Biochemist: The target is a DUF2750 domain-containing protein from Chitinophaga. The site mixes greasy side chains with many acidic ones and some lysines. How does a nanobody cover the grease without stranding charges away from water?

Target: MISEKEINALINQDANIRFEYTVKRIADFELVWVIEKAEKFILLGDNFGNYIFPIWPFKEFAEIFCVGEYADCRVSSIPLDEFLEVDIPHFREQGFKMSLFPLSTGKGGVVDIEMFLGVLGEELDKY

Starting nanobody: QVQLVESGGGLVQPGRSLRLSCAASGYTLSSALNAWYRQAPGKQRELVASISSRGTINYADSVKGRFTISRDNGKNTVYLQMNSLKPEDTAVYYCNVPLEDYWGQGTQVTVSS

Structural biologist: Every pose and verdict here comes from prediction rather than experiment. Numbering runs sequentially along each chain, with no antibody scheme. Swaps are always in the binder, and each design is compared with the parent sequence, the best so far.

Initially, binder L33 in CDR1 and L99 in CDR3 share target F19, while framework Y37 hydrogen-bonds to target D112. CDR2 faces the helices carrying target E20, M115 and E122.

Biochemist: What happens with A32→W, L33→S and L99→N?

Structural biologist: They are expected to reduce affinity sharply, and no reliable pose emerges. Position 32 only grazed target N16, but the leucines covered target F19, M115 and V111. Making both polar probably strips away hydrophobic contact, though the bulky tryptophan could share the blame.

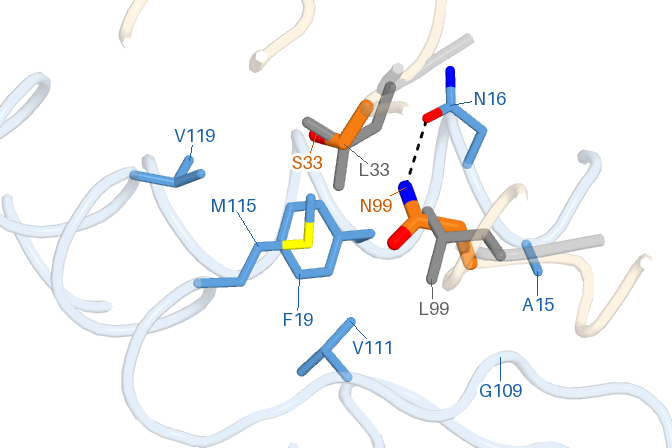
L99→N and L33→S near target F19, V111 and M115, with old side chains gray, new ones orange and target residues blue. Throughout, dashed lines are the polar contacts of just the one model drawn; the text counts only contacts that most of the models share.

Biochemist: And N58→E in CDR2, with L99→F?

Structural biologist: This pair is expected to reduce affinity. Position 58 still rests on target G118. The phenylalanine keeps the leucine's partners and adds target L100, but binder L33 loses its backbone hydrogen bond to target N16. The ring may be too bulky, or the glutamate unwelcome on an acidic surface.

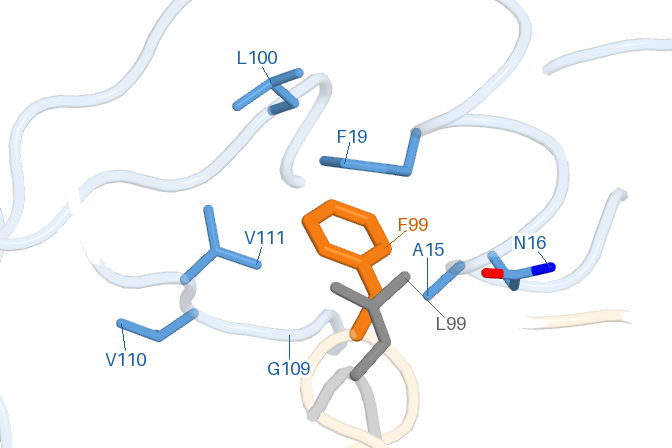
L99→F among target A15, F19, L100 and V111.

Biochemist: How about L33→E with S53→K in CDR2?

Structural biologist: Again, the swaps are expected to reduce affinity. K53 replaces a hydrogen bond to target E20 with a salt bridge, but E33 gives up target N16, F19 and M115, touching only V119. The new ion pair apparently cannot repay the lost packing.

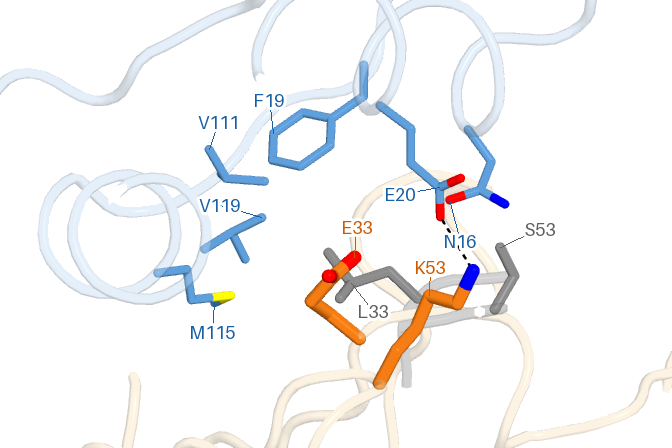
L33→E and S53→K beside target F19, E20, M115 and V119.

Biochemist: What does N58→Y do alone?

Structural biologist: It is expected to enhance affinity, and joins the parent sequence. The asparagine lay against target G118, whereas the tyrosine packs on E114. Binder T56 and E100 also gain hydrogen bonds to target E122 and N16, respectively. A broad ring with a polar tip plausibly suits this charged helix surface.

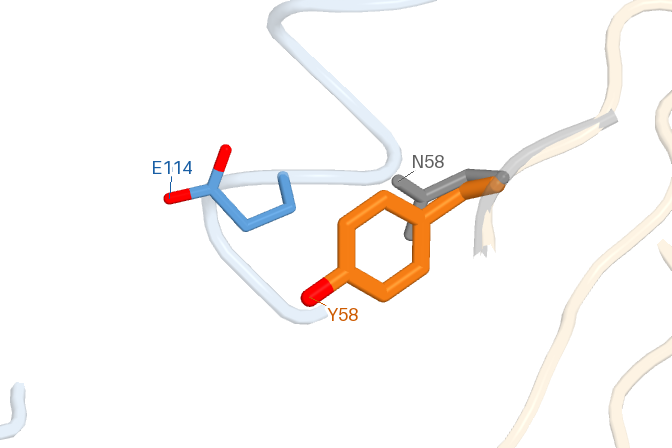
N58→Y beside target E114, with the old binder overlaid on the new pose.

Biochemist: Take S31→L, T56→Y and E100→H, one in each CDR.

Structural biologist: Together they are expected to reduce affinity. Position 31 skims target N16 either way. H100 turns a repulsion from target D14 into a hydrogen bond, but Y56 lies on target G118 and E122 without the threonine's bond to E122. That loss, or an exposed leucine, may outweigh the gain.

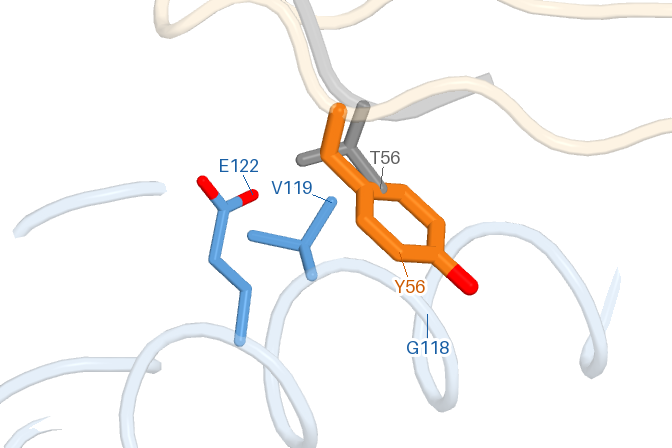
T56→Y near target G118, V119 and E122.

Biochemist: What about A32→S and L99→I?

Structural biologist: These are expected to enhance affinity, so both enter the parent sequence. S32 hydrogen-bonds to target N16, which the alanine hardly reached, while binder L33 and E100 lose their bonds to it. I99 releases target V111 but keeps A15, N16, F19 and G109. The branched side chain may fit more snugly, but neither swap can claim the credit alone.

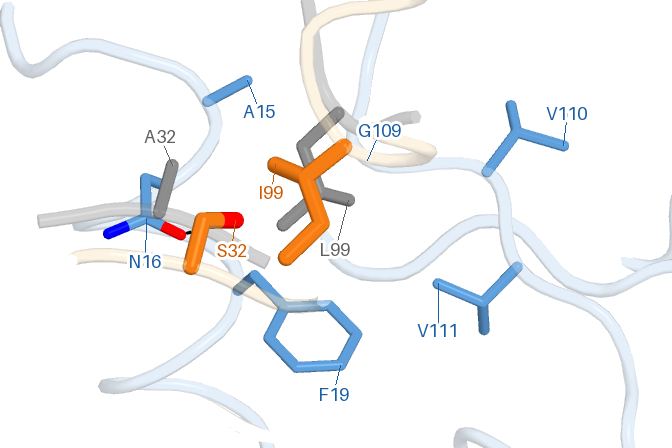
L99→I and A32→S around target A15, N16, F19 and G109.

Biochemist: In CDR2, what of R54→S with T56→L?

Structural biologist: Affinity is expected to stay about level, so the parent sequence stands. Removing the arginine ends its packing on target E122 and its repulsion from K126. L56 trades a hydrogen bond to E122 for packing on target E122 and E123. Binder S53 gains bonds to target E20 as binder S52 loses one to E122, so the changes seem to cancel.

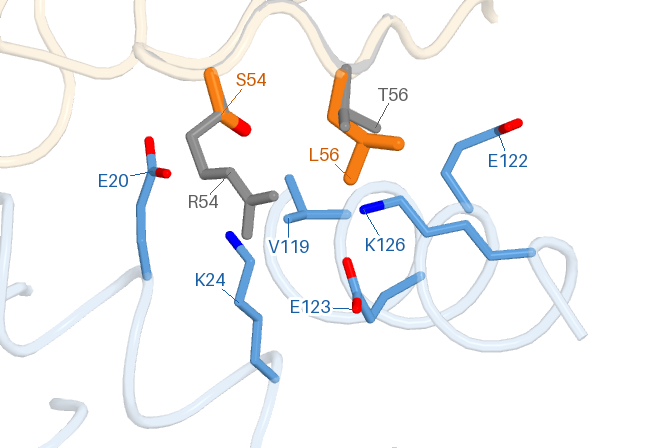
T56→L and R54→S near target E20, E122, E123 and K126, with the old binder overlaid on the new pose.

Biochemist: And R54→G with I99→F?

Structural biologist: That design is expected to reduce affinity greatly. The pose shifts: G54 bonds through its backbone to target E20, and F99 adds target V111, but binder L33 loses target V119. Both designs with F99 fare poorly, hinting at crowding, although glycine could also loosen CDR2.

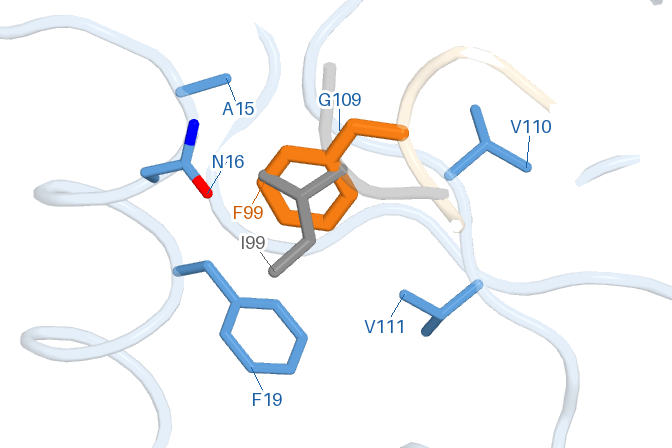
I99→F beside target A15, F19 and V111.

Biochemist: How do S50→D and T56→I fare in CDR2?

Structural biologist: They are expected to reduce affinity. I56 spreads over target M115, G118, V119 and E122, without the threonine's hydrogen bond. D50 still touches M115 but brings a negative charge near target D112, and binder Y37 loses its hold on D112. Repulsion is a plausible cause.

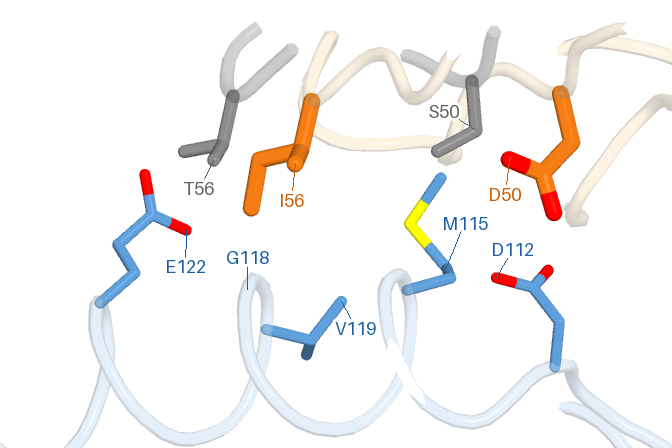
T56→I and S50→D near target D112, M115 and E122.

Biochemist: What about S50→T by itself?

Structural biologist: Even this is expected to reduce affinity steeply. Both residues pack on target M115, and the only contact lost is between binder T56 and target G118. The contacts do not explain so large a drop; perhaps there is no room for an extra methyl.

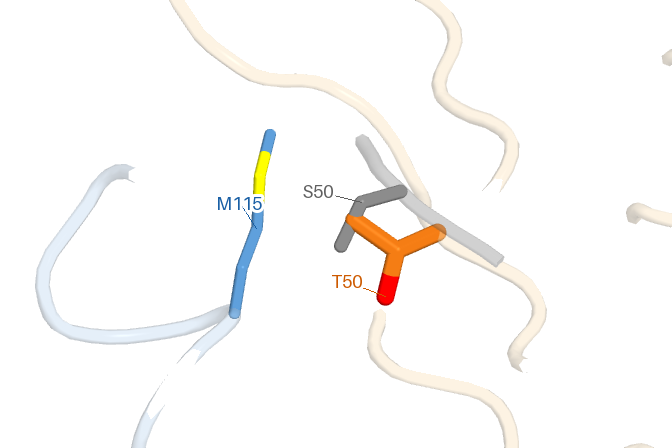
S50→T against target M115.

Biochemist: Consider T28→D in CDR1, with S52→T and T56→L.

Structural biologist: Affinity is expected to change little, and none is kept. Position 28 has no lasting target contact either way. Positions 52 and 56 both surrender hydrogen bonds to target E122: T52 packs on target E20, and L56 on E122, E123 and K126. Binder S53 gains bonds to E20, apparently making an even trade.

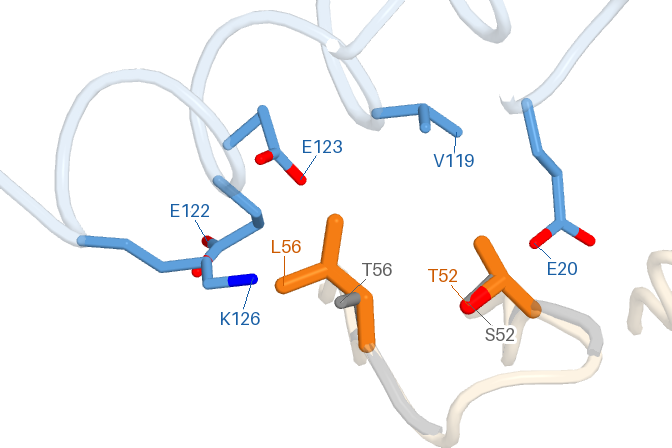
T56→L and S52→T near target E20, E122 and E123, with the old binder overlaid on the new pose.

Biochemist: The target is acidic. What do L33→K, S52→R and G55→R do?

Structural biologist: They are expected to reduce affinity, and the nanobody docks elsewhere. K33 abandons target F19, M115 and V119 for salt bridges with E36 and E39. R52 and R55 leave target E122, pairing with E82 and D87, and with D81, respectively. Positive charge seems to find other acids without recovering the original fit.

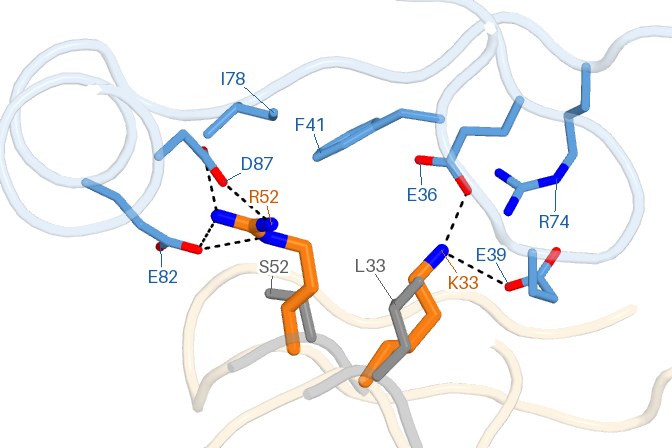
L33→K and S52→R near target E36, E39, E82 and D87, with the old binder overlaid on the new pose.

Biochemist: Suppose S52→T, R54→S and T56→L come together.

Structural biologist: The trio is expected to enhance affinity and is carried into the parent sequence. All three previously touched target E122. Now T52 packs on target E20, S54 and binder S53 hydrogen-bond to it, and L56 covers target E122 and E123. Binder L33 regains its backbone bond to target N16 as S32 loses its bond. The earlier designs with only two of these swaps were neutral, suggesting that they cooperate to seat the loop around E20.

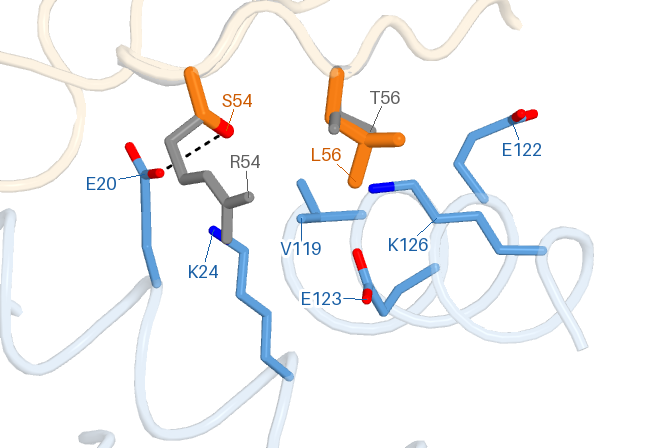
T56→L and R54→S near target E20, E122 and E123, with the old binder overlaid on the new pose.

Biochemist: What follows from Y27→F in CDR1, S53→R and I99→P?

Structural biologist: They are expected to reduce affinity substantially. F27 lacks the hydroxyl that bonded to target N16, and R53 exchanges hydrogen bonds to target E20 for a salt bridge, uncomfortably near target K24. P99 gains a backbone bond to target G109 but loses A15. The pose shifts and binder L33 leaves target F19; any of the swaps could be responsible.

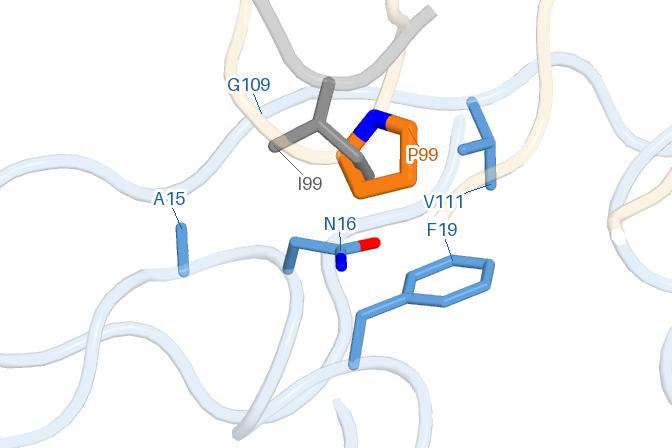
I99→P among target A15, N16, F19 and G109.

Biochemist: And I57→R in CDR2, with I99→N?

Structural biologist: This design is also expected to reduce affinity sharply. Position 57 remains on the fringe of target E122. N99 keeps the isoleucine's neighbours and adds a hydrogen bond to target N16, while binder S54 loses its bond to target E20. Burying an amide beside target F19 may cost more than the new bond returns.

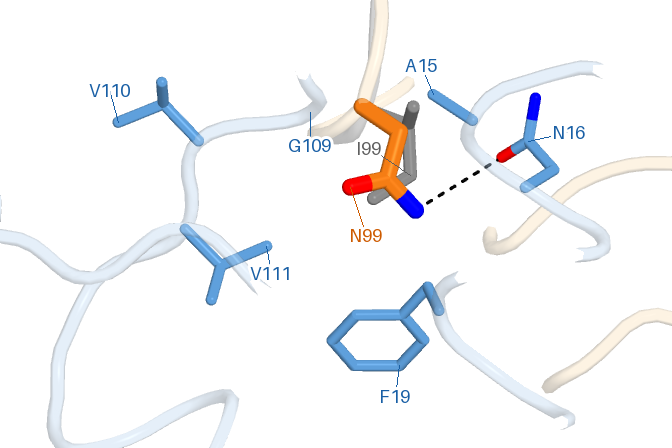
I99→N beside target A15, N16 and F19.

Biochemist: What does L33→E do on its own?

Structural biologist: It is expected to reduce affinity drastically, leaving no trustworthy pose. The leucine packed between target F19 and M115, where a carboxylate would probably lose its water without finding a partner. Here the damage traces to position 33 alone.

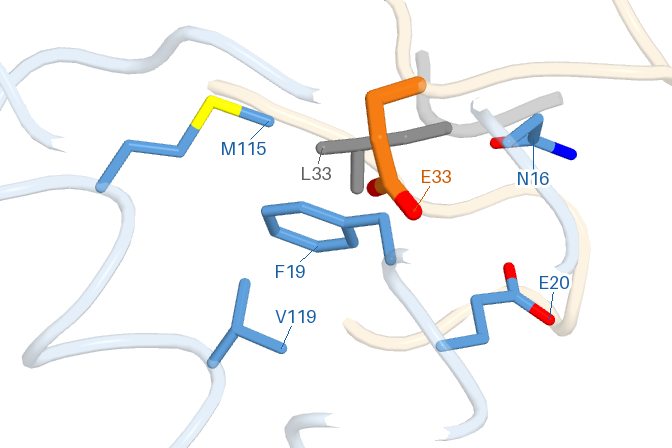
L33→E near target N16, F19 and M115.

Biochemist: And reverting with S32→A?

Structural biologist: Affinity is expected to hold roughly steady, so the serine stays. In this background, either residue only brushes target N16. The hydroxyl looks dispensable now, though it may have mattered earlier.

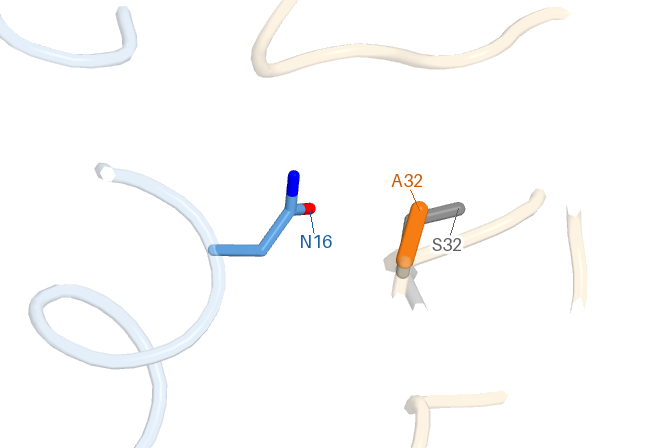
S32→A beside target N16.

Biochemist: What about S50→N with I99→P?

Structural biologist: The pair is expected to reduce affinity heavily, and no dependable pose appears. S50 sat against target M115 and I99 against A15 and F19. A larger side chain at 50 and a backbone-constraining proline could each disturb that packing.

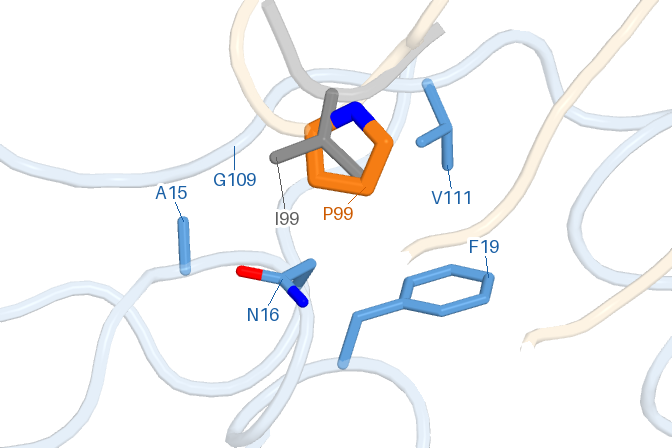
I99→P near target A15, F19 and G109.

Biochemist: Which design comes out best overall?

Structural biologist: The one carrying A32→S, S52→T, R54→S, T56→L, N58→Y and L99→I. It is expected to enhance affinity greatly over the start, and its interface is predicted with confidence.

Final nanobody: QVQLVESGGGLVQPGRSLRLSCAASGYTLSSSLNAWYRQAPGKQRELVASITSSGLIYYADSVKGRFTISRDNGKNTVYLQMNSLKPEDTAVYYCNVPIEDYWGQGTQVTVSS

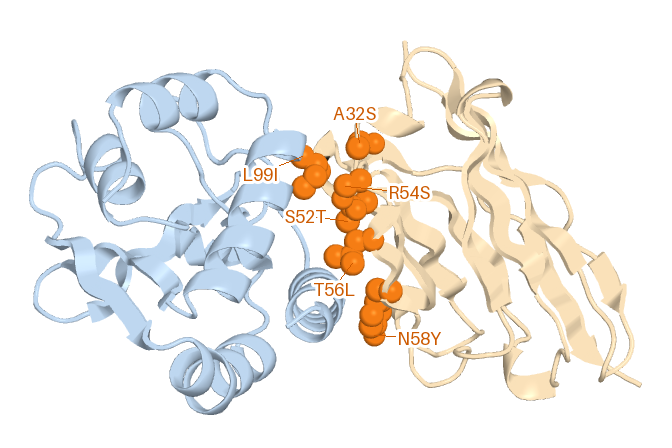
The final complex, with the target pale blue, the binder pale orange and side chains that differ from the start as orange spheres.

Biochemist: So what does this target want from a binder?

Structural biologist: The predictions favor an aliphatic core: binder L33 on target F19 and M115, and I99 on target A15 and F19. Position 50 is best left as serine against target M115, which binder Y37, L47 and P98 also surround.

At the rim, they favor small hydroxyl-bearing residues at binder 52 to 54 around target E20, together with L56 across target E122 and E123. Y58 lies along the same helix, finally on target G118 and E122. Binder Y27 and Y37 supply hydrogen bonds to target N16 and D112.

They argue against charge at binder 33 and anything larger than serine at 50. Aromatic, polar or proline residues at 99 also look unfavorable, though these always came with other swaps. Despite the target's acidity, every design adding lysine or arginine is predicted to bind more weakly, so close packing and neutral hydrogen bonds appear the better guide.